Researcher: The target is phytanoyl-CoA dioxygenase from Alphaproteobacteria: MIEISKIVKEFERDGRVWLRNAIPSNELKNFKELSSLDGRPGARIPGNSPLYRAIEAASFNKVIRTAWSGMRPIRLISFDKNADANWGVPWHQDRVITVKDRVEMSGYSNWSRKSGTWHCEPPAKFLGSMLFVRVHLDRNTAESGAMEIALGSHREGKVPAGSAASTAACYEAELTAAEPGDVLVLAMLTLHRSLPAEFEIDRHVLRVDYSPFQLPEPLEWASETIKAR

The starting design is an 89-residue minibinder: MTKKEQVKEIYDVLKNGTKEEAIEFVRSPKYQLILELFDYFVMKGLISEKAEMAFDELTDGEPDPNVSDEYILEFIKVLIKAFKEVLEN

Here is the predicted structure of the unmutated complex.
Amino acid sequence: MIEISKIVKEFERDGRVWLRNAIPSNELKNFKELSSLDGRPGARIPGNSPLYRAIEAASFNKVIRTAWSGMRPIRLISFDKNADANWGVPWHQDRVITVKDRVEMSGYSNWSRKSGTWHCEPPAKFLGSMLFVRVHLDRNTAESGAMEIALGSHREGKVPAGSAASTAACYEAELTAAEPGDVLVLAMLTLHRSLPAEFEIDRHVLRVDYSPFQLPEPLEWASETIKAR
Amino acid sequence: MTKKEQVKEIYDVLKNGTKEEAIEFVRSPKYQLILELFDYFVMKGLISEKAEMAFDELTDGEPDPNVSDEYILEFIKVLIKAFKEVLEN
């Protein structure tokens, strides 16, 4: 598996790997339809959505599962920023997961409820094992506010939030320009930022978070459905 | 004090205070109240989906207020927009 070992090596080095042109056009059309926002800037995708099954059947998902055994999609977010919904996010790491219920448990902190869904910050080692995947349904450019990433910054582990920008400055930044059908696989702790778009264009992106681990009981991923027994 | 009255007090600090005063307010224990009021009014349908999505992205990145001034200022812009929507119905 020369291709897989190259993917894993690039990811370990950079905290990201590109799967360019990884989505056949029929799958891309299906993803757009299943993740349609009807003019909304974004939506959290519920765990019973057919989009989860579409992702699990997708060619890019097979590559991810071959490269990292045990990876499962555990959160999907569809979003499409435009000029009216155009905000920036400074340099940061993504630090939250979504769960079905709040459970007081050691190492799980920063609890909040957003749109009826519980969010918390898990232990750093948990975040260090997770993937943050962007499925580009539209073109993303510098002018449309494509995300920037700090290559190799995932090796810092969790950094103090006040130090995110100064830490990112120590690494080569990459503008993650993308064509429709490009898939970006990030280590969860890769430092990144986004700038506001310069003009109105659609830039539909589907975010897929992966975890190789089950949460410790009684915690459950918000997306998890009841298993048949 | 009603939840709208609480939003009005917060809005006035964030909108009419200095940048330094607004940042200090967000870093204070009032941060938890901000989170609770935001979720309450999202659930009431009084905050636009645009403001909700911006809030979610910022708080998914950094879940507590011990962040850079730049980060807090972006958060304040979102809060001002969202709480204005609440106050204007």

Where does it sit?

Modeller: Every structure and binding outcome here is a computed prediction, with nothing measured experimentally. Binder helix 4 lies across target W87 and V89, its acidic residues pairing with target R44, R75, K81 and K114. Helix 3 meets target R113 and S115, helix 5 covers target P90, and the loop preceding helix 5 reaches target R95 and A161.

Researcher: Is binding worse or better with F55E, G61S, P63Y and K81R in the binder?

Modeller: Far worse, by prediction. Binder P63 nestles against target R95, V96, N110 and E121, whereas tyrosine only grazes V96. Position 61 stays marginal. Binder E55 gains a salt bridge to target K114 and R81 reaches target W87, but binder D60 loses its bridge to target R75. No single swap can be blamed.

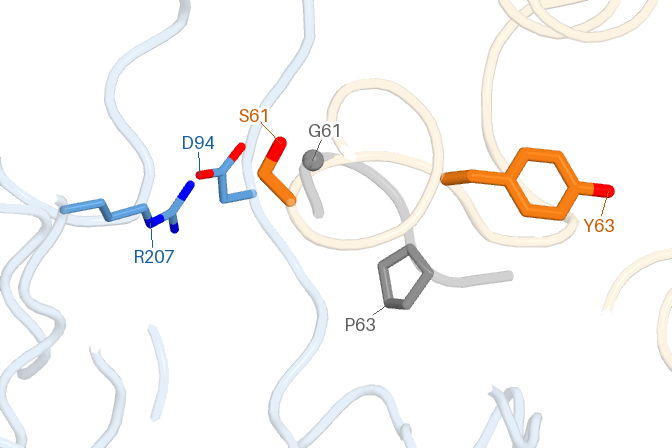
G61S and P63Y near target D94 and R207, with the old binder overlaid on the new pose, old side chains gray, new ones orange and target residues blue. Dashes in these pictures mark polar contacts in a single prediction; the text goes by what most predictions agree on, which may be fewer bonds.

Researcher: What's the binding outcome of D39I?

Modeller: A large predicted reduction. The aspartate rests against target R113 and hydrogen-bonds to the S115 backbone. Isoleucine's side chain cannot make that bond, which may be why the binder has no reliable placement.

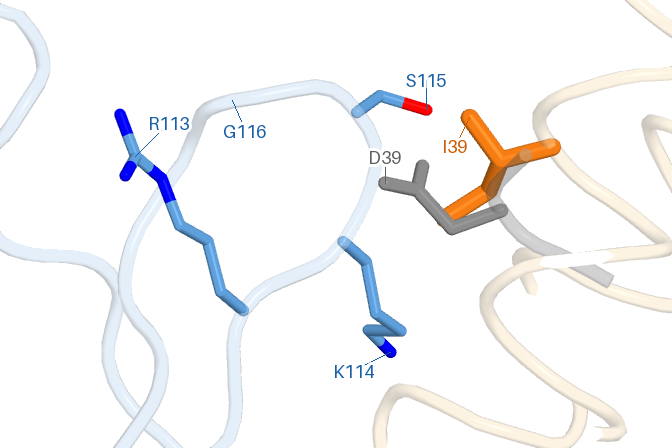
D39I beside target R113, K114, S115 and G116.

Researcher: Would A54M outcompete the incumbent, our best design so far?

Modeller: Plausibly not; they look evenly matched in prediction. Both side chains touch target W87, so the extra length seems to add little.

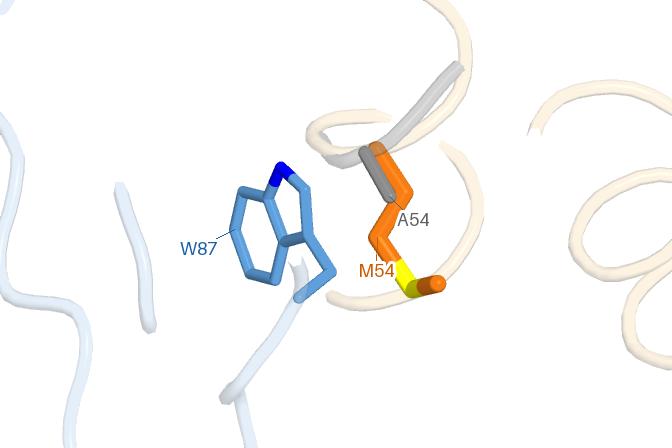
A54M beside target W87.

Researcher: Where does E49A stand relative to the incumbent?

Modeller: Level in predicted binding. Alanine still meets target R40 and P41, suggesting the charge is dispensable here. The starting design stays.

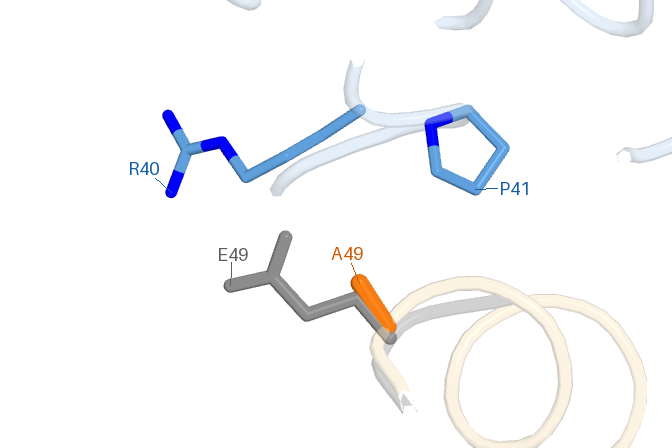
E49A beside target R40 and P41.

Researcher: Is the binder improved by K15Y, E49S, A51Y and L58F?

Modeller: It appears so; predicted binding improves, and all four swaps carry forward. Binder L58 touches target V89, while phenylalanine also covers P90, a nonpolar surface suited to a broad ring. Neither new tyrosine contacts the target steadily, and S49 only skims target R40, P41 and G42. Binder D39 adds a hydrogen bond to the target G116 backbone. F58 is a plausible contributor, but this round doesn't isolate it.

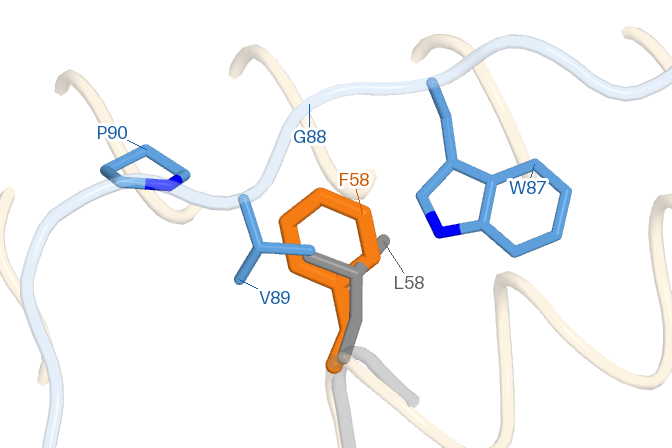
L58F beside target W87, G88, V89 and P90.

Researcher: Against this new incumbent, is binding worse or better with L35H, V42L, E57F and F58Y?

Modeller: Predicted to be far worse, with no dependable pose. Binder E57 bridges to target K81 and hydrogen-bonds to W87, and phenylalanine can do neither. That may matter, though the other swaps also alter residues near target R113, S115 and P90.

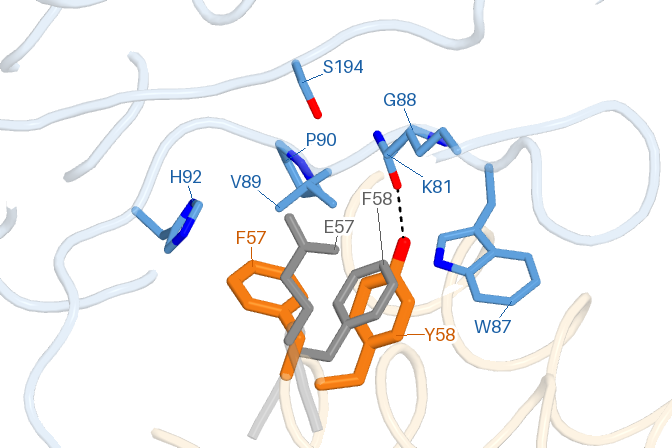
E57F and F58Y with target K81, W87, V89 and P90.

Researcher: What comes of L35D, E57P, E62D and E70K?

Modeller: A large reduction in computed binding. The pose is uncertain, so explanations are tentative. Proline removes the acid facing target K81 and may distort helix 4. D62 shortens the side chain that bridges to target R95, K70 reverses a charge beside target P90, and D35 adds one at the interface's edge.

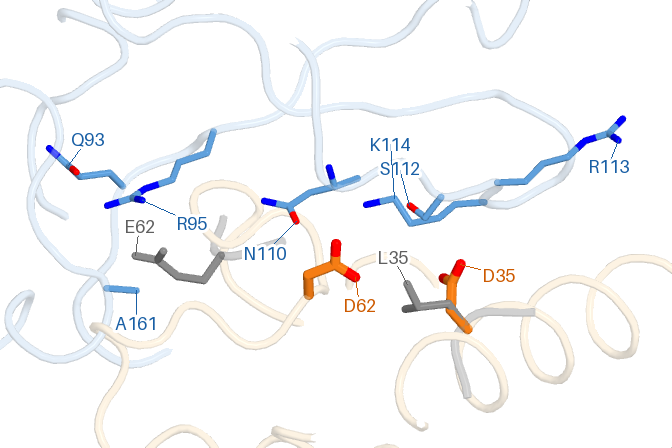
E62D and L35D, overlaid on the earlier pose, with target R95, S112, R113 and A161.

Researcher: Would a variant with L35E, D56V, E57A and G61E outcompete the incumbent?

Modeller: No, it is expected to lose badly. The binder shifts, with E35 reaching target K114 and S115, V56 meeting target G42 and F79, and E61 touching target R207. However, positions 56 and 57 give up their salt bridges to target R44 and K81, and the new contacts apparently don't compensate.

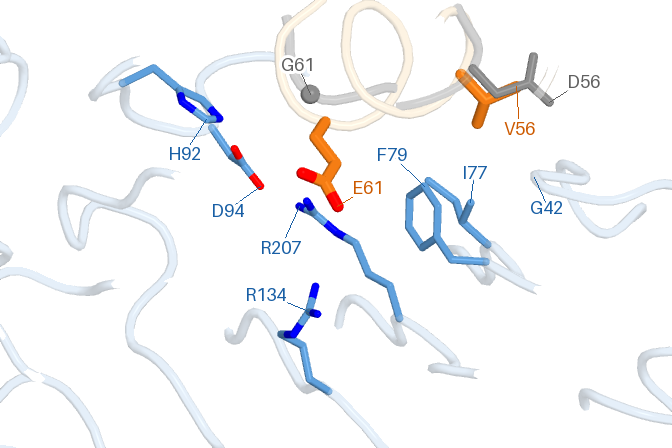
G61E and D56V near target G42, F79 and R207, with the old binder overlaid on the new pose.

Researcher: Where does T59N stand?

Modeller: Behind the incumbent in predicted binding. Threonine both lies against target K114 and hydrogen-bonds to it, while asparagine merely brushes K114 and V96. Binder G61 gains a backbone bond to target R95, but other contacts disappear. Threonine's shape probably matters alongside its polarity.

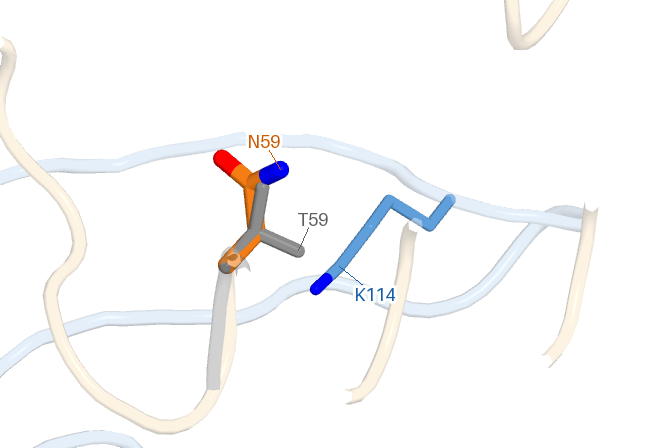
T59N beside target K114.

Researcher: Does D64F improve the binder?

Modeller: It appears not; predicted binding hardly changes. Aspartate hydrogen-bonds to target N110 but sits near the like-charged E121. Phenylalanine finds no lasting contact, so losing the bond and relieving the repulsion may cancel out.

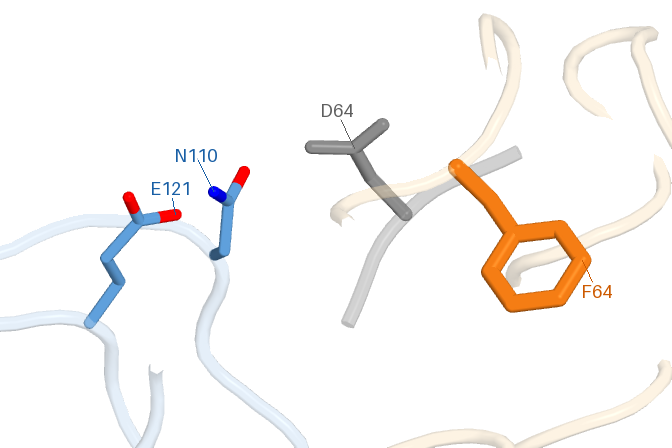
D64F with target N110 and E121.

Researcher: Is binding worse or better with E74M?

Modeller: Neither, as modelled. Methionine keeps the glutamate's contact with target P90 and adds G88, without evident benefit.

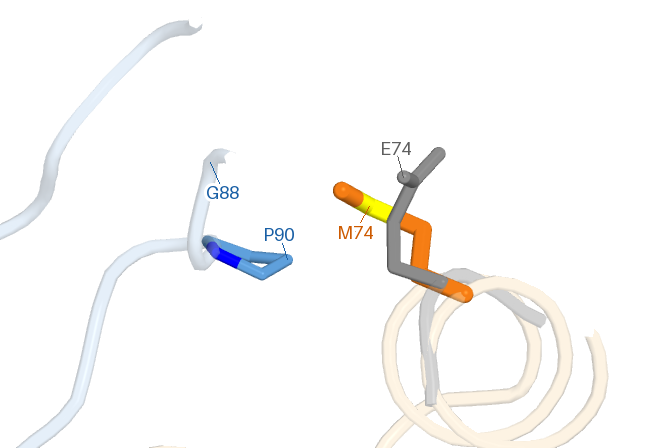
E74M beside target G88 and P90.

Researcher: What's the outcome of P63I?

Modeller: No meaningful predicted shift. Isoleucine gives up the proline's contacts with target R95, V96, N110 and E121, while binder D56 gains a salt bridge to target K114. Those loop contacts seem replaceable, which cautions against blaming their loss alone for the first round.

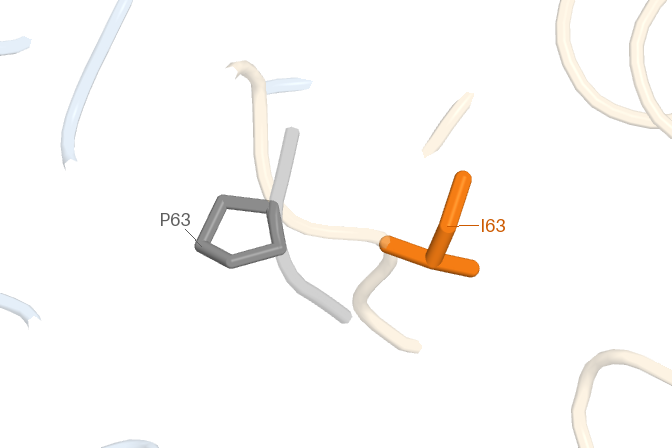
P63I, with the old binder overlaid on the new pose and no target residue close enough to draw.

Researcher: Would a variant with V42I, M43E, N66D and L73E beat the incumbent?

Modeller: No, it is predicted to lose by a wide margin. Binder D66 gains a salt bridge to target R95 and a backbone bond to A161, but positions 42 and 43 let go of target S115, as does binder E52. E73 has no steady target contact, though replacing leucine with a charge could unsettle the fold.

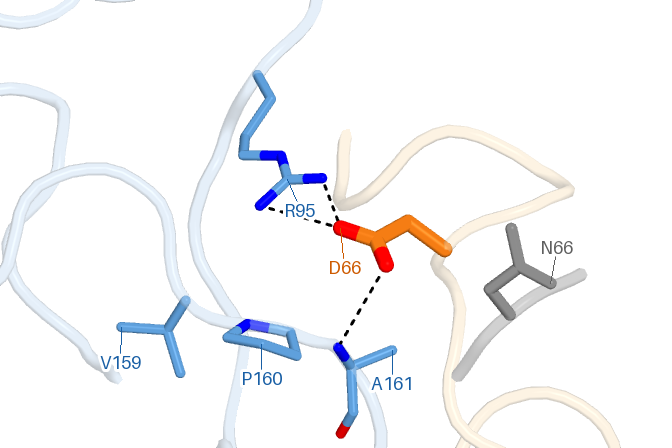
N66D with target R95, V159, P160 and A161.

Researcher: Where does D39Y stand relative to the incumbent?

Modeller: Behind it, by prediction. Tyrosine leans on target K114 in place of the aspartate's bonds to the S115 and G116 backbone, and binder M43 loses both those target residues. Together with D39I, this suggests the site prefers a small hydrogen-bond acceptor.

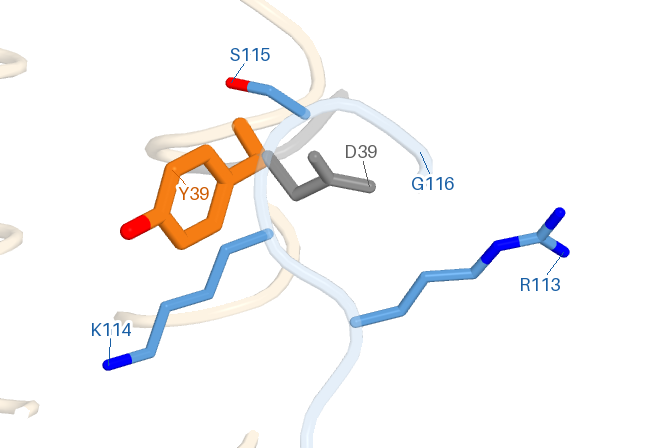
D39Y beside target R113, K114, S115 and G116.

Researcher: Is the binder improved by V67G?

Modeller: It appears so; computed binding is better, and this becomes the incumbent. Valine rests on target A161, whereas glycine only grazes A161 and G162. Binder M53 gains target A43, but binder E62 loses its bridge to target R95. The contacts don't explain the gain; perhaps glycine lets the loop relax.

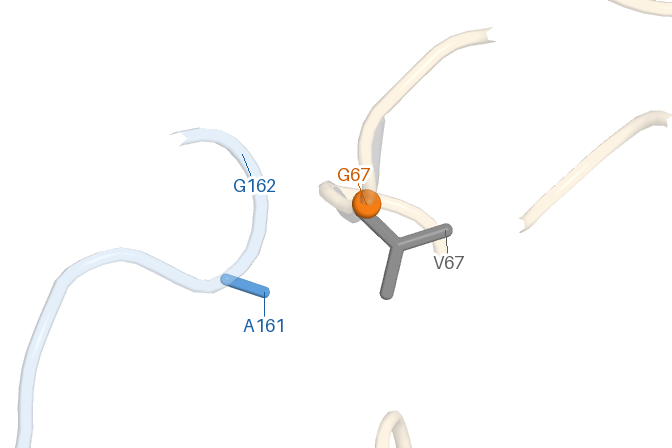
V67G beside target A161 and G162.

Researcher: Is binding worse or better with D39Y, S49Y, E52H and A54Y?

Modeller: Far worse, in prediction. Binder Y49 and Y54 retain contact with target P41 and W87, respectively. Y39 touches target K114 and S115 but lacks the aspartate's hydrogen bonds, and H52 loses the glutamate's bond to target S115. A loosened hold on that target segment is a likely cause, though the swaps aren't separated.

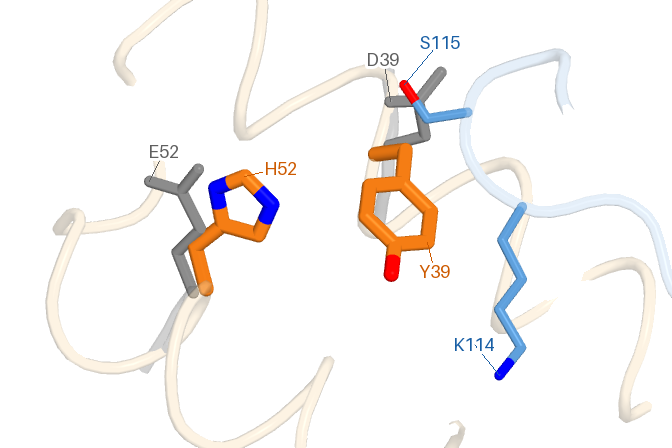
D39Y and E52H near target K114 and S115, with the old binder overlaid on the new pose.

Researcher: Which design is best overall?

Modeller: The one carrying K15Y, E49S, A51Y, L58F and V67G. It has a confidently modelled interface and is predicted to bind far better than the start: MTKKEQVKEIYDVLYNGTKEEAIEFVRSPKYQLILELFDYFVMKGLISSKYEMAFDEFTDGEPDPNGSDEYILEFIKVLIKAFKEVLEN

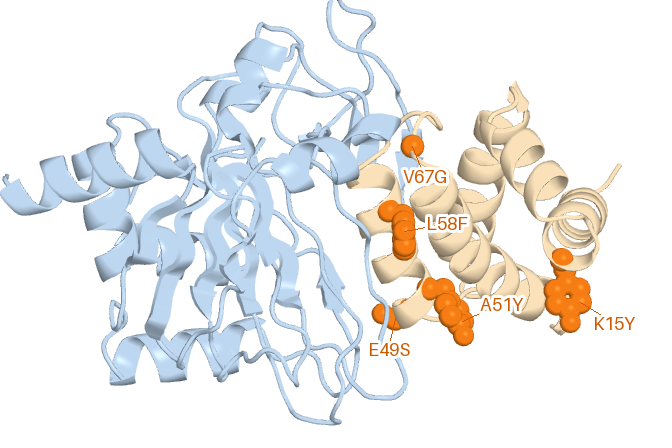
The final complex, with the target pale blue, the binder pale orange and side chains that differ from the start as orange spheres.

Researcher: What does this target want from a binder?

Modeller: The predictions favor acids at binder positions 56, 57 and 60, facing target R44, K81, and R75 with K114, respectively, although the evidence comes from contacts and combined swaps. Beside them, nonpolar or aromatic binder residues M53, A54, F58 and Y71 cover target W87, V89 and P90. Target residues 113 to 116 appear to want well-fitted hydrogen bonding from binder D39, E52 and T59, supported by nonpolar V42 and M43.

Glycine is favored at binder position 67, while 49, 54, 63, 64 and 74 each tolerate the single swap tried. The predictions argue against bulky residues at 39, asparagine at 59, and combinations that remove E57 or strip contacts from target S115, even when new contacts form elsewhere.